Side-chain substitutions in a minibinder against a bacterial thioesterase

Target, a thioesterase from Bacteria candidate phyla (possibly one domain of it): MSADQRTHEKISPQLCGRAEELGAGHAKVVLDASQEMAADWRGLIHGGFTFGLADYAAMLAVNEPTVVPANATAKFLAPVVVGDRLEAEATVEQTDGKKRSVKVTVRRAGAAVMEGEFLAVVPDGHILDVARSRPRA

Starting minibinder, 79 residues: SEIREVTWSEFFRIFDEWEREEFSSDDDDNSLTLTISFDPDRGRVTVTLSTSRGTETFEMDADGGGWFFFIFLFDFVRS

Predicted starting complex, target first:
Amino acid sequence: MSADQRTHEKISPQLCGRAEELGAGHAKVVLDASQEMAADWRGLIHGGFTFGLADYAAMLAVNEPTVVPANATAKFLAPVVVGDRLEAEATVEQTDGKKRSVKVTVRRAGAAVMEGEFLAVVPDGHILDVARSRPRA
Amino acid sequence: SEIREVTWSEFFRIFDEWEREEFSSDDDDNSLTLTISFDPDRGRVTVTLSTSRGTETFEMDADGGGWFFFIFLFDFVRS
């Protein structure tokens, strides 16, 4: 089943990936690691880009307009270099009220380079509207 | 271990150093674990980095900077 993207409409596909599959608590996102992501002379990719890809896939798996991450645990298993094609696959594992638990695996040529668990929340409105109206402890 | 307050730019460089150190050997069991938690009431982000050599926890303002794509949605919480 394919669904329209309902969140992260302004994200950069070049830096964060392109959605390839989306629907029913699932998302697949692909990122082509490029020279602008390189951290050193060997073309090693800063792990922040791999994390950003995983986060995007997790939020798309939830696919609600107001989804935001609350926390995450990510295990980086292998280095990534310029020219690698990364595939993030995210699945919502549990829904509990406004909370969504999302599992993400990022693969390069079928081998996992990163595994993550994201806790996402779906507030009643946009987080900037909710957070700004609550200046209290 | 103590929590180290850093800017996002400082954290970016620290994470790069941890990643490079962990994956500089030919050991197939190398891994780096990152745990990140956002506190919207305080506007703060806590990140813990962990390898077999140690664990360190960092805290930073949730306001975005050069890392907005890394913690993309956190930047929108503050603005």

The site had two main parts. The binder's second strand paired with an exposed target strand, through backbone hydrogen bonds from binder L32, L34, I36 and F38 to target F76, A74, A72 and A70, respectively. Beside it, the binder's first helix lay across target H46, G47 and the stretch from F76 to P79. All structures and changes in binding described here were computed, and none was measured.

Candidate 1. W67L left predicted binding about the same as in the starting design, the first running best. Neither tryptophan nor leucine at this binder loop position kept a steady hold on the target, although the pose moved.

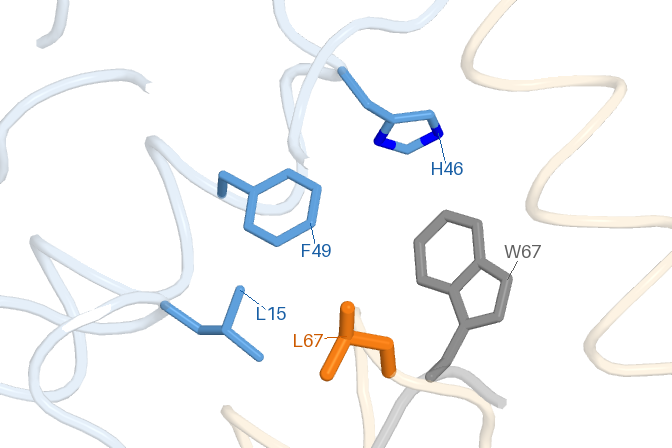
W67L near target L15, H46 and F49, with the old side chain gray, the new one orange and target residues blue. Each close-up shows one of several predicted models, with close polar atoms joined by dashes; only those that persist from model to model count as bonds in the text.

Candidate 2. F15D with F70I gave a large predicted loss. In the binder's first helix, F15 had rested against target H46, G47 and F76, and aspartate lost all three. F70, in the second helix, had only grazed target G52, and isoleucine made no lasting contact. Replacing a packed ring with a charge was the likelier cause, though the pair did not separate the two effects.

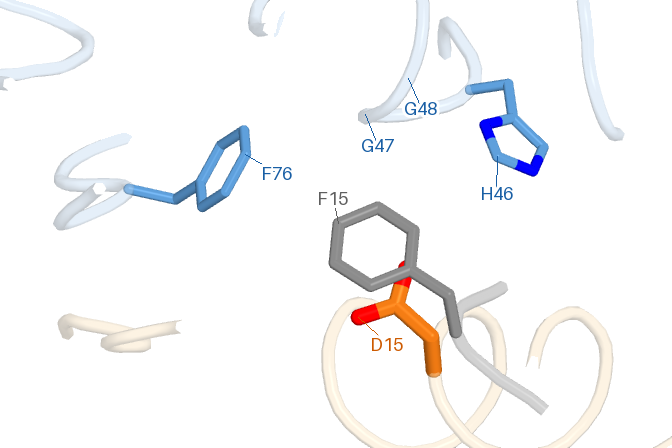
F15D with target H46, G47, G48 and F76.

Candidate 3. T33V with V77L made no appreciable difference to predicted binding. On the binder's pairing strand, T33 had brushed target T73, A74 and K75, while valine settled against K75. Binder position 77 stayed clear of the target with either side chain. The threonine hydroxyl appeared dispensable.

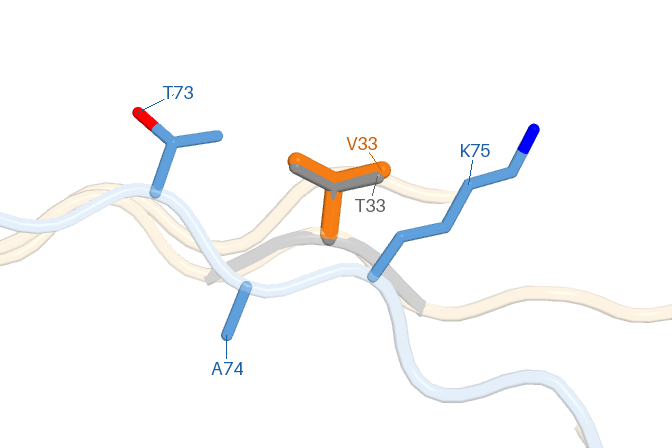
T33V with target T73, A74 and K75.

Candidate 4. L34I was computed to be strongly unfavorable. This binder strand residue kept its backbone bond to target A74 and added packing on A74 and F76. The pose shifted, and binder I36 lost its packing on target A72 while gaining a hydrogen bond to N71. Isoleucine branches nearer the backbone than leucine and may have altered how the strands sat together, but the contacts alone did not explain so large a loss.

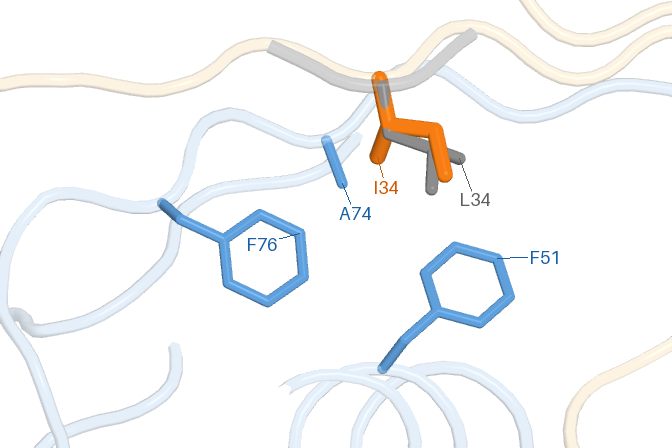
L34I with target F51, A74 and F76.

Candidate 5. With F12L and L32A, the binder was much less likely to bind, by the model. F12, in the first helix, had packed on target H46 and made a backbone hydrogen bond to it, and leucine did neither here. On the strand, A32 kept the backbone bond to target F76 but lost leucine's packing against the ring. Both parts of the interface gave up contacts, so either substitution could have contributed.

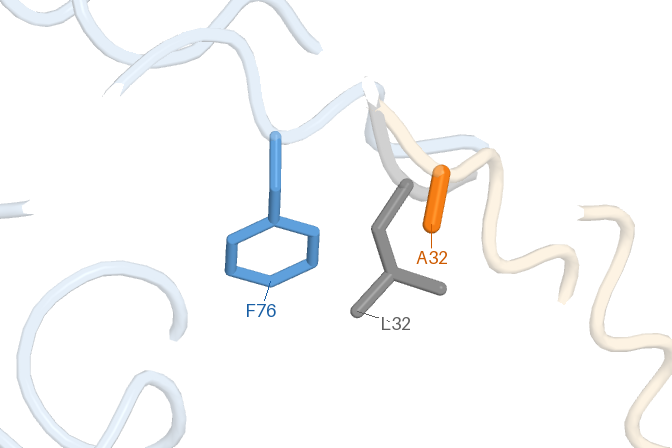
L32A with target F76.

Candidate 6. T33G with I36V was predicted to bind worse. Binder G33 only skimmed target A74 and K75. V36 stayed paired with target A72 and gained a backbone bond to N71, but no longer packed on A72. Binder T35 also lost its hydrogen bond to target T73. Glycine favors strands poorly and may have loosened this one, though its effect was not isolated.

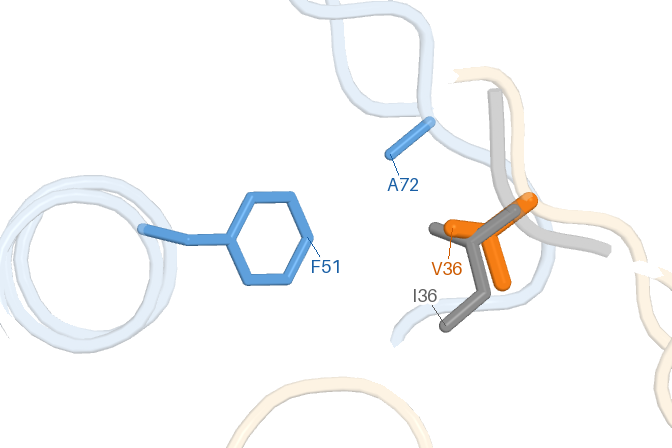
I36V with target F51 and A72.

Candidate 7. S37I with S79D produced neither a predicted gain nor a loss. Binder S37 had lightly touched target A70 and N71, and isoleucine packed on N71. At the binder's C-terminus, D79 lost the backbone hydrogen bond to target R132. The T35 bond to target T73 and the I36 packing on target A72 also disappeared, suggesting that these contacts were minor or were compensated.

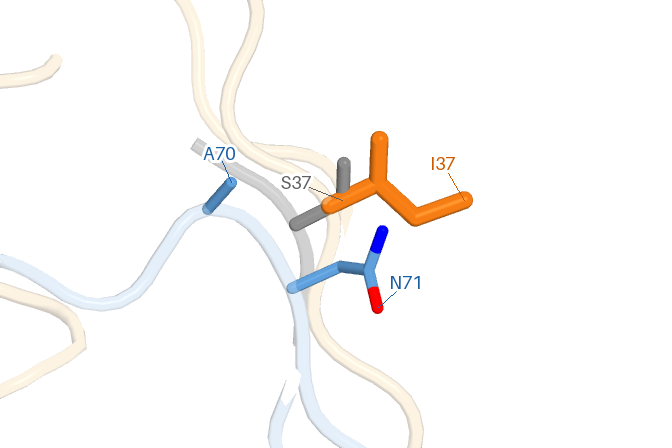
S37I with target A70 and N71.

Candidate 8. L34I with I36L was computed to be unfavorable. Both binder residues kept their strand pairing. I34 again packed on target A74 and F76, L36 leaned on target F51 instead of A72, and binder S37 gained a hydrogen bond to target N71. The loss was smaller than with L34I alone, so I36L may have partly accommodated the branched neighbor.

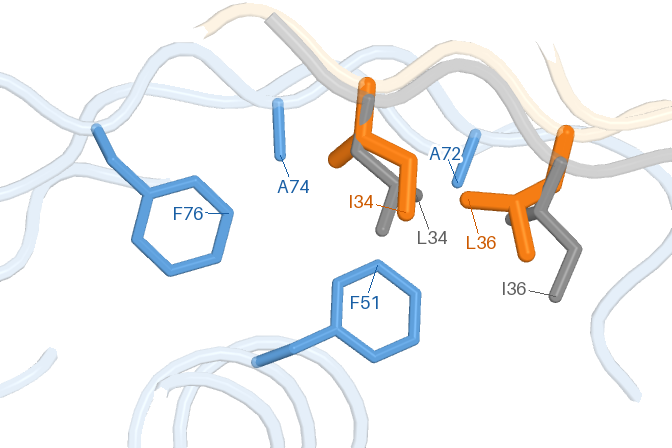
L34I and I36L with target F51, A72, A74 and F76.

Candidate 9. A predicted loss followed F23M with F74L. Like the phenylalanine before it, M23 in the binder's first helix covered target F76, L77, A78 and P79. In the second helix, L74 reached target L15 and C16, where F74 had made no steady contact, and binder F70 also met C16. These additions did not account for the result. A flexible methionine may have covered its patch less well than a flat ring.

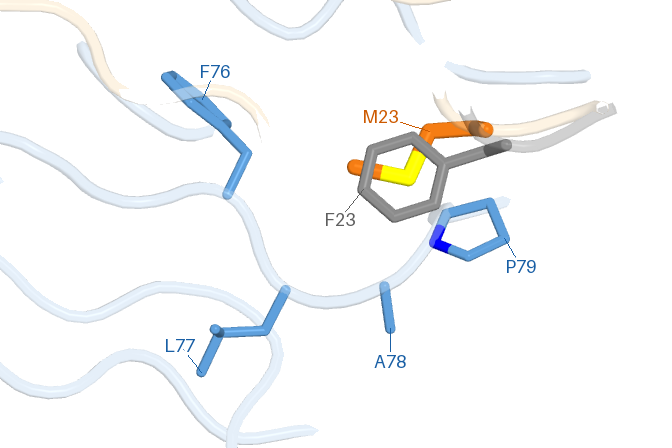
F23M with target F76, L77, A78 and P79.

Candidate 10. E19D with T33D was predicted to bind far worse. The complex could no longer be placed with confidence, so new contacts could not be read. Binder E19 had hydrogen-bonded to the backbone of target G47, a reach that aspartate, one carbon shorter, might not manage. Aspartate is also a poor strand former, which could have mattered at binder position 33.

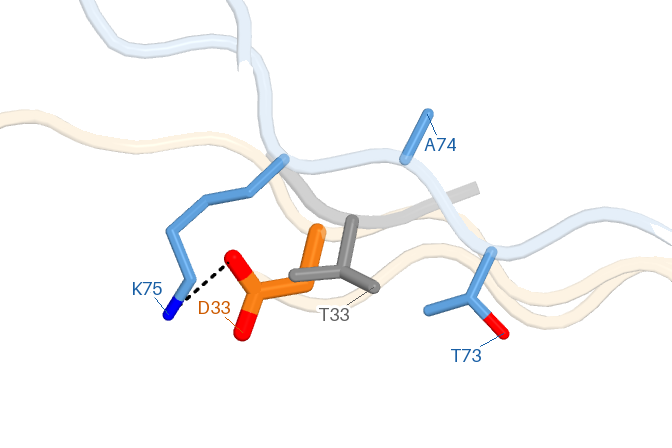
T33D with target T73, A74 and K75.

Candidate 11. F12I with F23M made binding less likely, by the model. Binder I12 retained both the backbone bond and the packing with target H46. M23 still met target F76, A78 and P79 but lost L77. Both candidates containing methionine here had fared worse, which hinted at a preference for a ring, although each carried a second substitution.

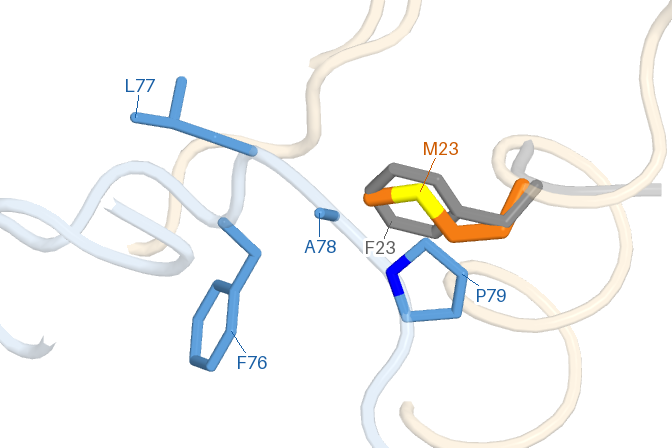
F23M with target F76, L77, A78 and P79.

Candidate 12. F12L with I36A gave a predicted gain and became the running best. Binder L12 kept the backbone bond to target H46, and A36 kept its pairing with target A72, but both lost their side-chain packing as the pose shifted. Less bulk may have let the helix and strand settle better, though neither substitution could be credited alone. F12L had also appeared in the large loss of candidate 5, which cast suspicion on its partner there, L32A.

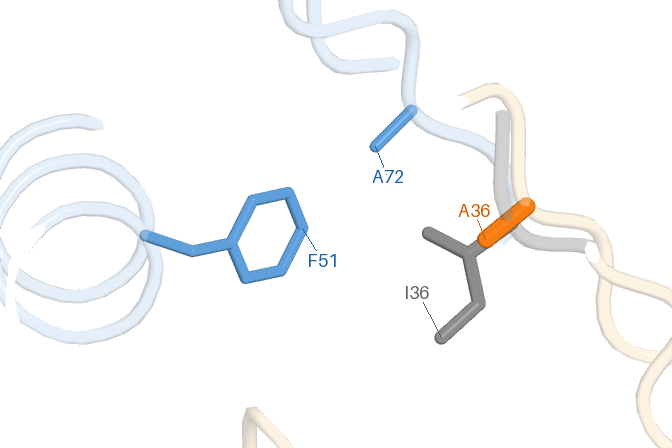
I36A with target F51 and A72.

Candidate 13. F15Y, made on the new running best, was computed to be strongly unfavorable. The binder's tyrosine touched the same target residues as phenylalanine, H46, G47 and F76, in a shifted pose. The added hydroxyl may have been crowded or buried without a partner. Together with F15D, this suggested a snug spot unsuited to polar groups.

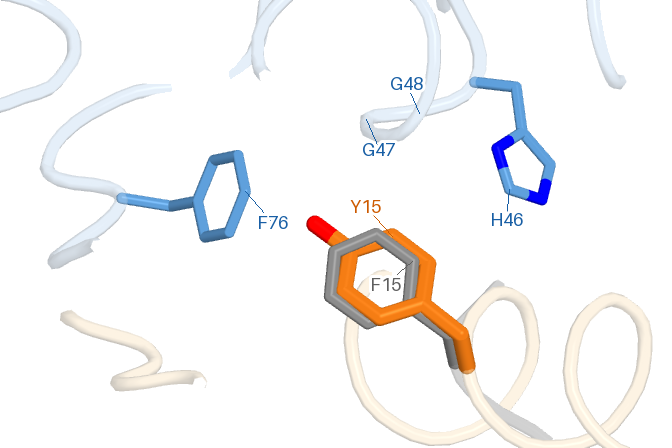
F15Y with target H46, G47, G48 and F76.

Candidate 14. F76S in the binder's second helix was about neutral for predicted binding. The phenylalanine had shown no steady contact, and serine only brushed target H126 and L128 after the pose moved. This ring seemed to contribute little.

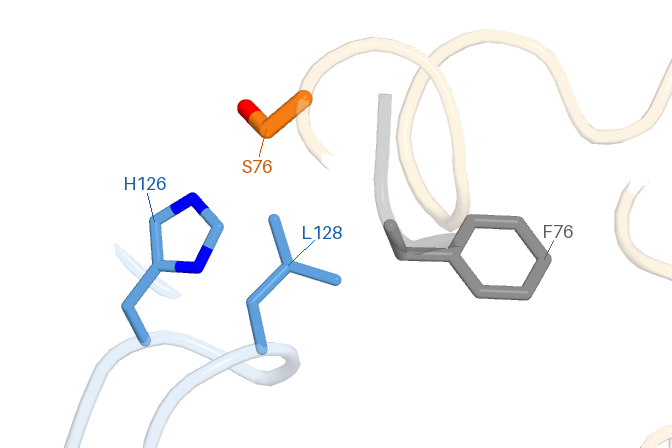
F76S with target H126 and L128, the old binder laid onto the new pose.

Candidate 15. L32D caused a large predicted loss. Binder L32 had both paired with the backbone of target F76 and packed on it, and with aspartate no reliable pose emerged. A charge beside that ring, in a residue ill suited to strands, probably undermined this end of the pairing. The result agreed with the earlier loss involving L32A.

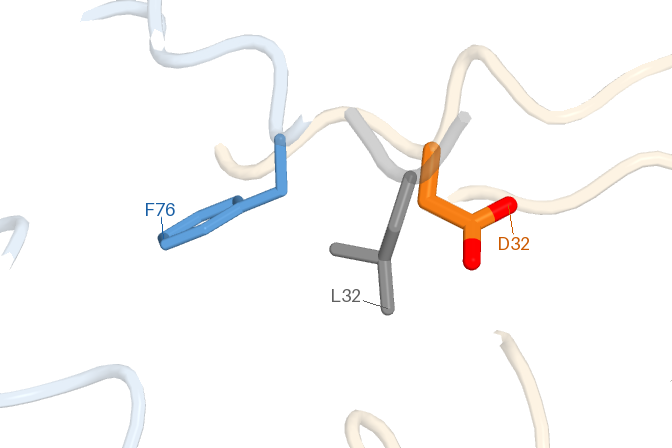
L32D with target F76.

Candidate 16. F23K with V77S was predicted to bind much worse. Binder K23 lost all of phenylalanine's packing on target F76, L77, A78 and P79. Position 77 in the binder had no steady target contact before or after. Lysine's poor match to a nonpolar patch was the likelier explanation, although serine could also have weakened the binder's helix.

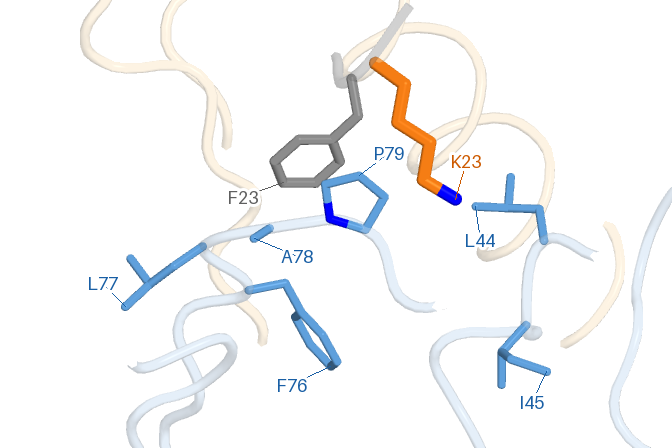
F23K with target L44, I45, F76, L77, A78 and P79.

Candidate 17. F23W was computed to be favorable and joined F12L and I36A in the running best. The binder's tryptophan kept the contacts with target F76, L77, A78 and P79 and extended to L44. As a lone substitution, it could take the credit. A broad aromatic face apparently suited this patch, consistent with the losses involving methionine and lysine.

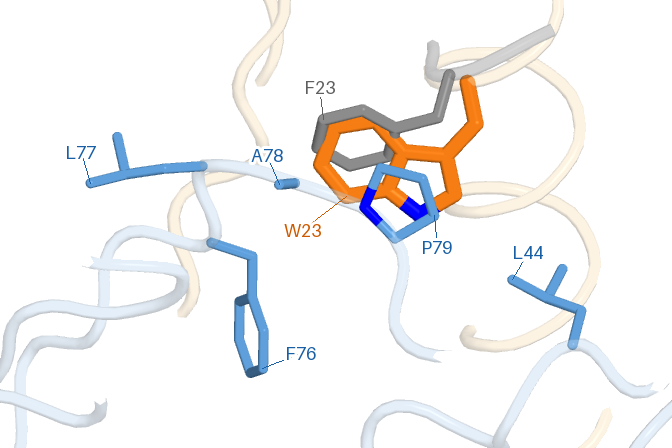
F23W with target L44, F76, L77, A78 and P79.

Candidate 18. A62S left the binder about as likely to bind, by the model. This binder loop position made no persistent target contact with either residue, so the hydroxyl had no evident role at the interface.

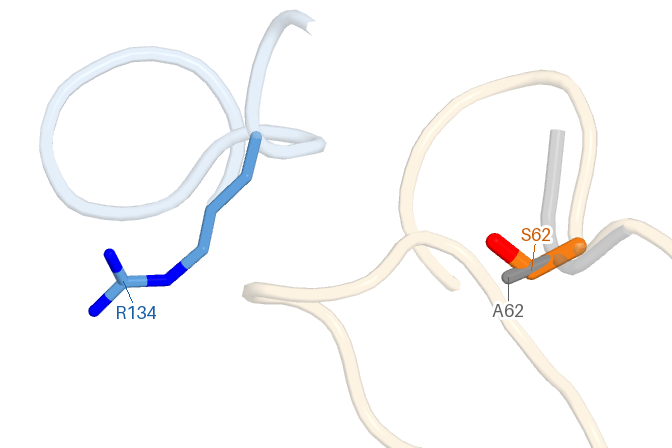
A62S near target R134.

Candidate 19. W67L, now made on the design carrying W23, brought essentially no predicted change. The binder's tryptophan had grazed target H8, V68 and P69, and leucine let those contacts go. As in candidate 1, the large ring appeared unnecessary.

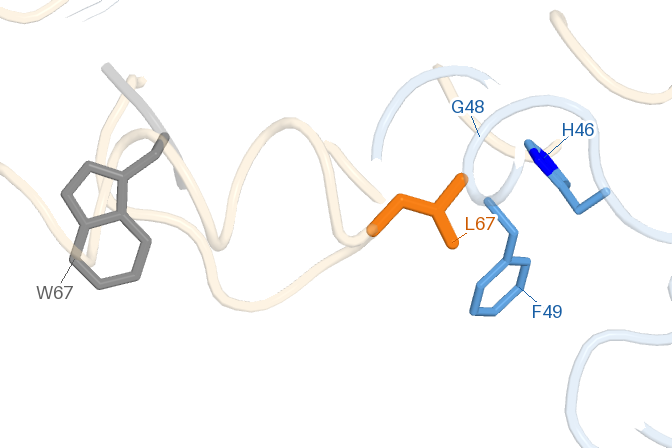
W67L near target H46, G48 and F49, the old binder laid onto the new pose.

The best design overall was candidate 17, which carried F12L, F23W and I36A and was predicted to bind better than the start.

Final sequence: SEIREVTWSEFLRIFDEWEREEWSSDDDDNSLTLTASFDPDRGRVTVTLSTSRGTETFEMDADGGGWFFFIFLFDFVRS

Its modelled interface was confident and retained all four strand pairings. In this model, binder L12 did pack on target H46, L34 met target F51, and R20 formed a salt bridge with target D40. The binder's second helix also lay against the target, with F70 contacting H8, I11, C16, G52, D55 and Y56, and L73 contacting G48 and F49. No substitution isolated the value of these added contacts.

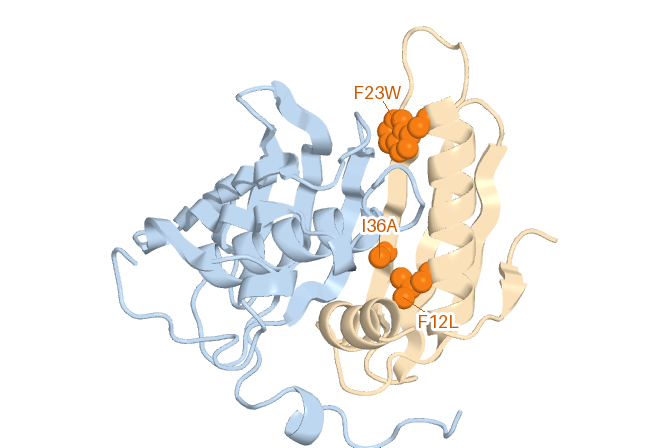
The final complex, with the target pale blue, the binder pale orange and side chains that differ from the start as orange spheres.

For this target, the predictions favored a binder strand paired along target A70 to F76, beside a helix presenting nonpolar rings. On the helix, they favored tryptophan at binder position 23, over target L44 and F76 to P79, and phenylalanine at 15, against target H46, G47 and F76. On the strand, they favored leucine at 32 and 34. Leucine at 12 and alanine at 36 were supported only as a pair, and E19, which reached the backbone of target G47, seemed worth keeping. The clearest substitutions to avoid were F15Y, L32D and L34I. Paired substitutions also argued against a charge at 15 or 23, methionine at 23, alanine at 32, and glycine or aspartate at 33. Binder positions 62, 67 and 76 tolerated the changes tried, and additional contacts alone were a poor guide to predicted binding.